Mutating a minibinder against glycerol dehydrogenase

The target was glycerol dehydrogenase from the Terrabacteria group.

Target sequence: MAKILCSPSKYVQGAGELKKLGEYAQKYGKKALVLITESGYKRIGDVVNTGFEGYEITPVYEYFNRECSKNEINRLVDIMNEKGCDVVIGIGGGKILDTAKAVAYYKEAPVLICPTIASTDAPCSALSVIYTDAGVFEEYLFLPANPDMVLMDRDHCKVTGKTYRFRNG

Starting binder sequence: GEEMTLEELPLRMVAQAAQAEDPEDAIDELERALRENDDEMDEEDRVHFQGMLDYLRRVARDPEGLRRMREVFRQ

All structures and binding effects described here were computed, and only experiments could confirm them.

1. In the presence of A33I and M41L, predicted binding to the target appeared enhanced. The starting binder had no reliable placement on the target, so there were no earlier contacts to compare. Afterwards, Leu41, in a binder loop, packed against the target's Tyr164, while Ile33 in helix 2 only grazed target residues Met1, Arg167 and Asn168. Leucine against an aromatic ring is a plausible hydrophobic anchor, but the mutations came together and neither could be credited alone. Both entered the baseline, the best design so far.

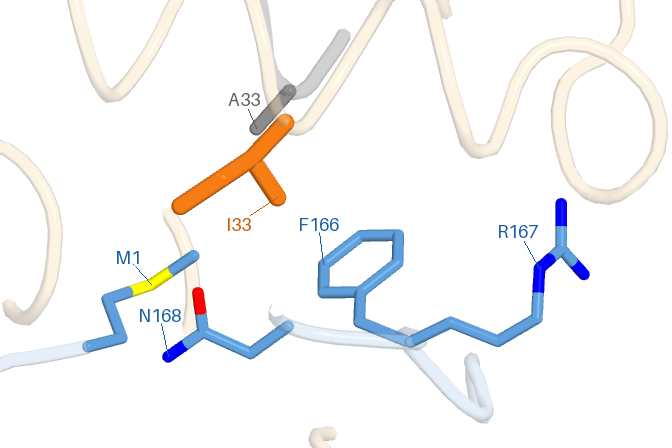
A33I near target Met1, Phe166, Arg167 and Asn168, with the old side chain gray, the new one orange and target residues blue. These views use one predicted model apiece and draw its polar contacts as dashes; the text follows the consensus of the predictions, so the two can differ.

2. Upon M52A, the complex was predicted to form much less readily. Met52, in binder helix 3, had rested on the target's Phe137 and Tyr140, and with alanine there the binder could no longer be placed with confidence. Methionine's flexible chain fits well against aromatic rings, and this particular baseline may have depended on that packing. The mutation was not kept.

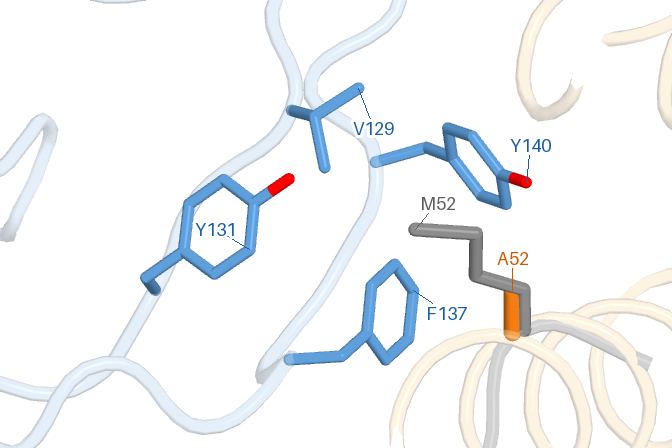
M52A with target Val129, Tyr131, Phe137 and Tyr140.

3. With R12L and H48R engineered into the binder, the target was expected to find it a looser partner. Arg12 in helix 1 had packed on the target's Met1 and Ile4 and hydrogen-bonded to the backbone of its Ala2. His48 in helix 3 had packed on target Phe137 and bonded to the backbone of Gly135. Leucine has no side-chain hydrogen-bond donor, and arginine lacks histidine's compact ring, so either change could explain why no dependable binding arrangement remained. The baseline stood.

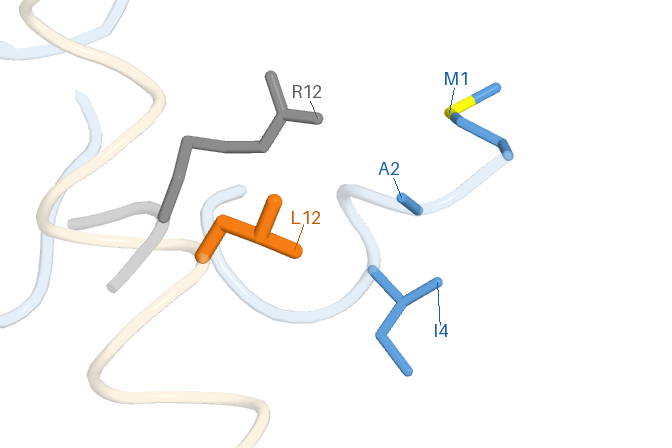
R12L with target Met1, Ala2 and Ile4.

4. Once the binder acquired P10E, the modelled complex was much more stable. Pro10 in helix 1 had packed on the target's Tyr140 and hydrogen-bonded to it through the binder backbone. Glu10 kept the packing and made the bond with its side chain, probably because a carboxylate is a good partner for a tyrosine hydroxyl. Elsewhere, the binder's Gly1 gained a backbone bond to target Arg165, and its Met13 and Ile33 settled against Phe166. Binder Glu2 lost its bonds to target Met1 and Phe166, and Met4 left Met1. This single mutation was carried forward.

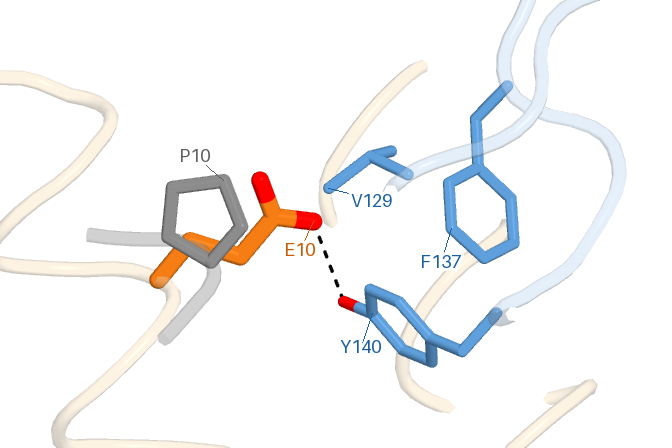
P10E with target Val129, Phe137 and Tyr140.

5. The predicted consequence of E8Q and M52A was strengthened binding. In helix 1, Glu8 had merely packed on the target's Thr120, whereas the neutral amide of Gln8 hydrogen-bonded to it. Met52 had by now been touching only target Tyr140, and Ala52 packed on both Phe137 and Tyr140. Binder Glu2 regained its backbone bond with target Phe166, although Leu9 and Met13 lost packing. M52A had been costly in step 2, so its effect apparently depended on context: with Glu10 and Gln8 present, a small side chain may have let helix 3 sit close to the rings. Both mutations joined the baseline.

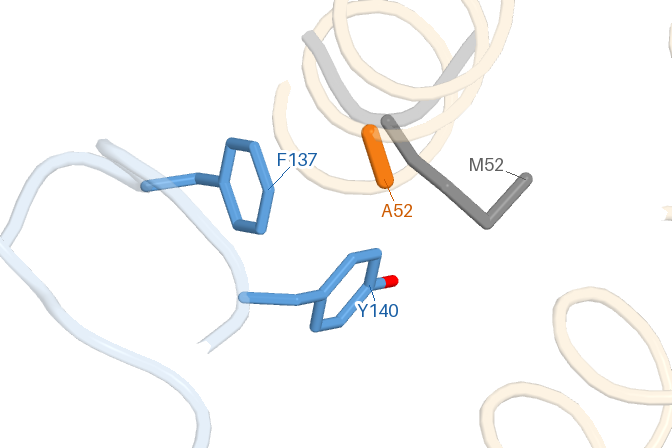
M52A with target Phe137 and Tyr140.

6. In the presence of F49Y, computed binding appeared greatly diminished. Neither phenylalanine nor tyrosine at this helix 3 position made a lasting contact with the target, so direct contacts did not explain the result. The added hydroxyl may have disturbed the binder's own packing, which would fit the more distant losses: binder Gly1 no longer bonded to target Arg165, and Asn37 no longer packed on Arg167. Phe49 was retained.

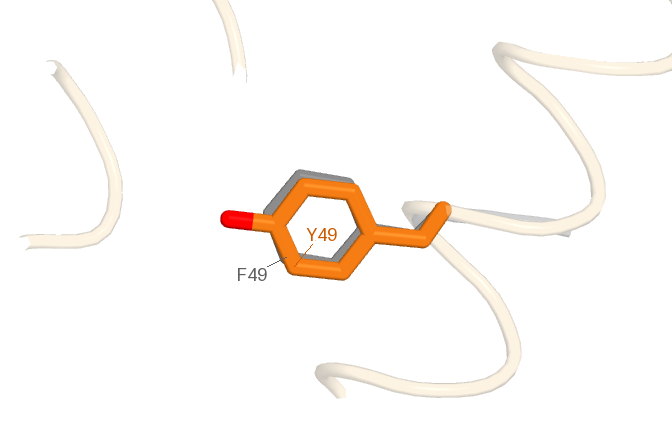
F49Y, with no target residue close enough to be drawn.

7. Upon L11A and A52L, the complex was predicted to form far less readily. Leu11 in helix 1 had lain against the target's Ile4, Asp121 and Ser125, and Ala52 against its Phe137 and Tyr140. The mutated binder had no trustworthy placement. Shortening Leu11 probably left a gap, while a branched leucine at position 52 may have crowded the aromatic rings, but the two effects could not be separated. Neither mutation was kept.

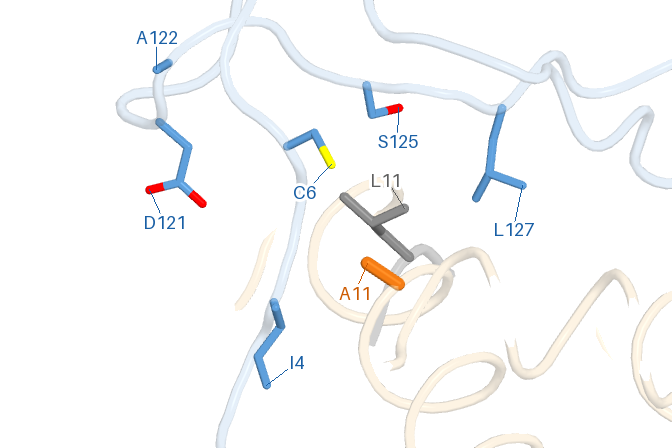
L11A with target Ile4, Cys6, Asp121, Ala122, Ser125 and Leu127.

8. With E10Y and Q75G built in, the target was expected to find the binder a much looser partner. Tyr10 spread over the target's Val129, Phe137 and Tyr140, but its hydrogen bond to Tyr140 came from the backbone, as Pro10's had. Position 75, at the binder's tail, made no consistent contact before or after. Binder His48 lost its packing on target Phe137, Glu2 lost its backbone bond, and Gln8 switched from target Thr120 to Asp121. Despite some new packing by Met4 and Glu7, the result suggested that the glutamate's side-chain bond was worth more than aromatic bulk, though Q75G may have contributed. The baseline was unchanged.

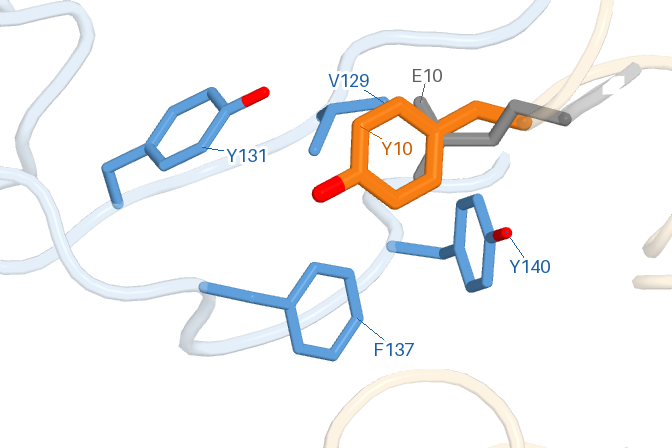
E10Y with target Val129, Tyr131, Phe137 and Tyr140.

9. After the binder acquired E2P and E3L, the modelled complex was about as stable as before. In the binder's N-terminal loop, Glu2 had shared a backbone hydrogen bond with the target's Phe166, and Pro2, which has no amide hydrogen, only brushed that region. Leu3 packed on target Thr163 and Arg165, which Glu3 had scarcely reached. Binder Ile33 gained packing on target Gly169, and Gln8 lost its bond to Thr120. Gains and losses seemed to cancel, and the pair was not adopted.

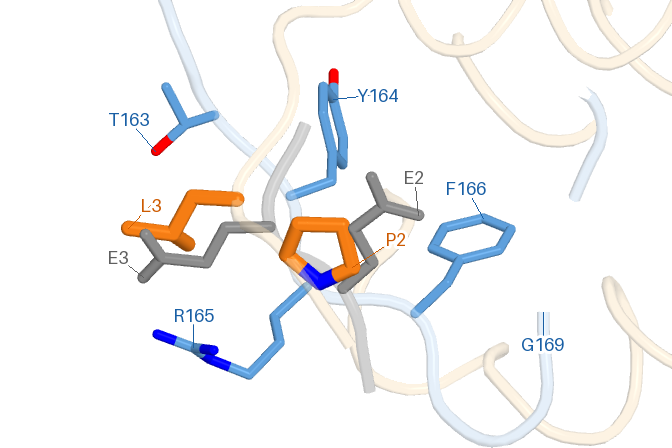
E3L and E2P with target Thr163, Tyr164, Arg165, Phe166 and Gly169.

10. The predicted consequence of H48V and A52Y was severely weakened binding. His48 had packed on the target's Tyr131 and Phe137, and Ala52, one helical turn away, on Phe137 and Tyr140. With both replaced, no convincing binding arrangement was found. Valine may have been too short to reach the rings, and tyrosine too large for the space alanine occupied. Both mutations were discarded.

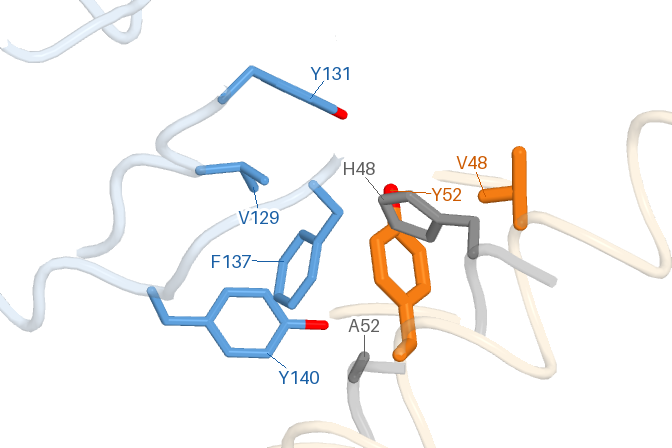
A52Y and H48V with target Val129, Tyr131, Phe137 and Tyr140.

11. In the presence of E7P and E71H, predicted binding appeared enhanced. Glu7 had packed on the target's Ala122, while Pro7 only skimmed Ser119 and Ala122; proline is often well tolerated near the start of a helix, as here. In helix 4, Glu71 had made no persistent contact, but His71 packed on target Pro144 and hydrogen-bonded to its backbone. Binder Leu9, Tyr55 and Gln75 also gained packing on target Tyr164, Phe142 and Ala145, respectively, while Glu2 lost its backbone bond. The histidine offered the more visible explanation, although it was never tested alone. Both mutations entered the baseline.

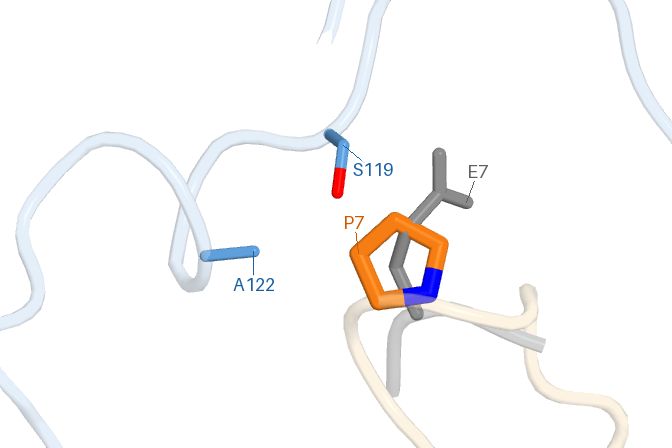
E7P with target Ser119 and Ala122.

12. Upon G1S and E2P, the complex was predicted to form about as readily. Ser1 kept the bond that Gly1 had made to the target's Arg165, as expected for a backbone interaction. Glu2 and Pro2 both lay only lightly against the target near Tyr164 and Arg165. Binder Arg12 gained packing on target Ile4, while Glu3, Leu9 and Gln75 each lost some. These terminal side chains seemed to matter little, and the baseline stayed.

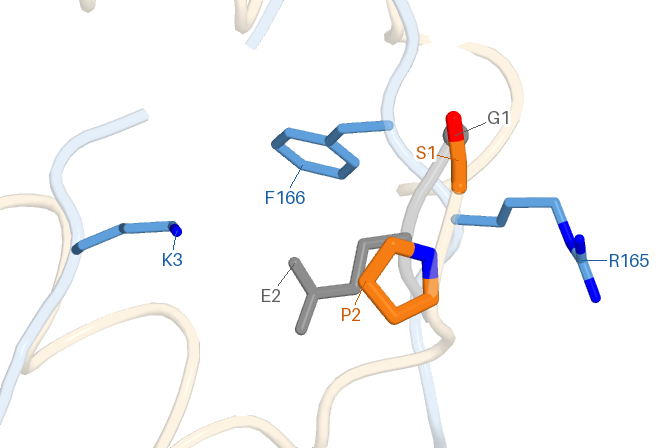
G1S and E2P with target Lys3, Arg165 and Phe166.

13. With L56V engineered into helix 3, the target was expected to find the binder a looser partner. Both leucine and valine packed on the target's Tyr140, so the local contacts alone did not account for the decline. Valine is shorter and less favorable in helices, and may have supported that ring less well. Farther away, binder Glu3 lost its hold on target Thr163 and Glu40 left Phe166, although Glu2 recovered its backbone bond. Leu56 was retained.

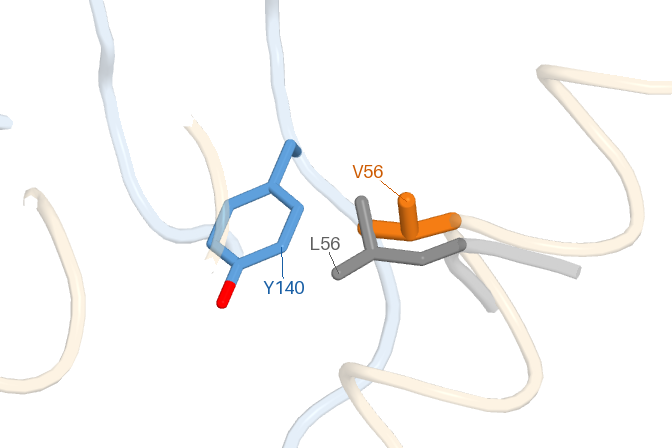
L56V with target Tyr140.

14. When the binder acquired V14L and M69L, the modelled complex became much less stable. Val14 in helix 1 had packed on the target's Tyr140, and Leu14 reached Phe142 as well. In helix 4, Leu69 packed on Phe142 just as Met69 had. New contacts appeared from binder Glu2, Ile33 and Arg58, but Glu3 came away from target Thr163 and Leu9 from Met1. The contacts gave no clear cause, though two leucines beside Phe142 may have crowded an already filled space. The pair was rejected.

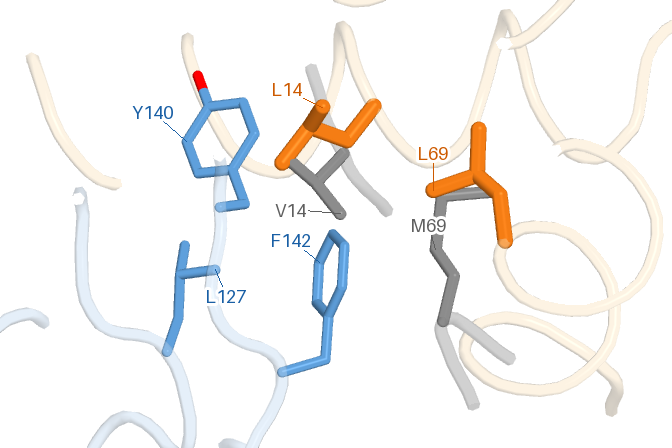
V14L and M69L with target Leu127, Tyr140 and Phe142.

15. The predicted consequence of H48V and G51R was greatly weakened binding. Val48 lost the packing that His48 had made on the target's Tyr131 and Phe137. Gly51, also in helix 3, had hardly touched Phe137, whereas Arg51 packed on Val129 and Phe137 and hydrogen-bonded to Tyr131. The binder shifted on the target, gaining contacts with Phe166 but losing the salt bridge from its Glu3 to target Arg165 and the packing of its Leu9 on Met1 and Tyr164. The long arginine may have pushed helix 3 aside, or the missing histidine may have let it slip. Neither mutation was kept.

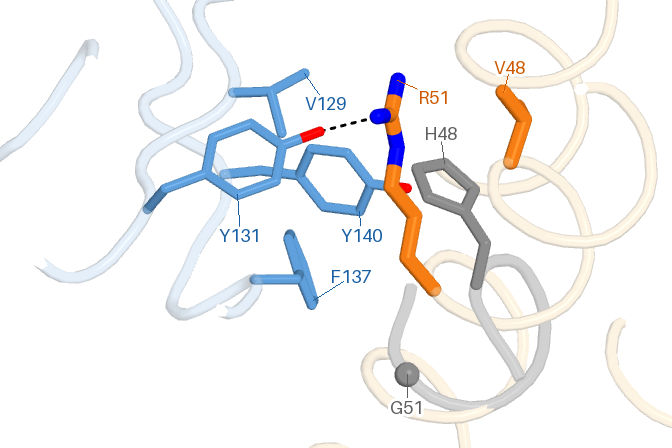
G51R and H48V with target Val129, Tyr131, Phe137 and Tyr140.

The best design overall was the baseline from step 11, carrying E7P, E8Q, P10E, A33I, M41L, M52A and E71H. It had a confidently modelled interface and was predicted to bind far better than the starting binder.

Final binder sequence: GEEMTLPQLELRMVAQAAQAEDPEDAIDELERILRENDDELDEEDRVHFQGALDYLRRVARDPEGLRRMRHVFRQ

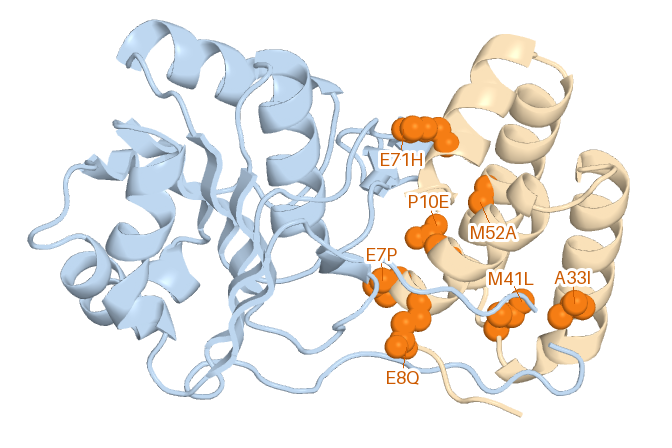
The whole final complex, with the target pale blue, the binder pale orange and side chains that differ from the start shown as orange spheres.

The predictions favored a binder that closely covered the target's aromatic patch of Tyr131, Phe137, Tyr140 and Phe142. The clearest preference was for glutamate at binder position 10, hydrogen-bonding to Tyr140. Around it, the favored arrangement had a ring at His48, a small Ala52 once Glu10 and Gln8 were present, leucine rather than valine at position 56, and packing from Val14, Tyr55 and Met69.

The target's Tyr164 and Phe166 took hydrophobic side chains, including binder Leu9 and Leu41, with Phe49 also reaching Tyr164 in the final model. The neighboring Lys162, Arg165 and Arg167 paired with acidic binder residues: Asp42 and Asp45, Glu3, and Asp39, respectively, though most of these were never varied. Binder Leu11 and Arg12 covered target Ile4 and Met1, and His71 extended the interface to Pro144.

The predictions argued against tyrosine at binder position 49 and, less certainly because the mutations came in pairs, against shortening Leu11, replacing Arg12 or His48, or adding bulk at positions 10, 14, 51 and 52. Additional contacts at a mutated position often accompanied poorer predicted binding, so side chains that fitted without disturbing the rest of the interface were the ones favored.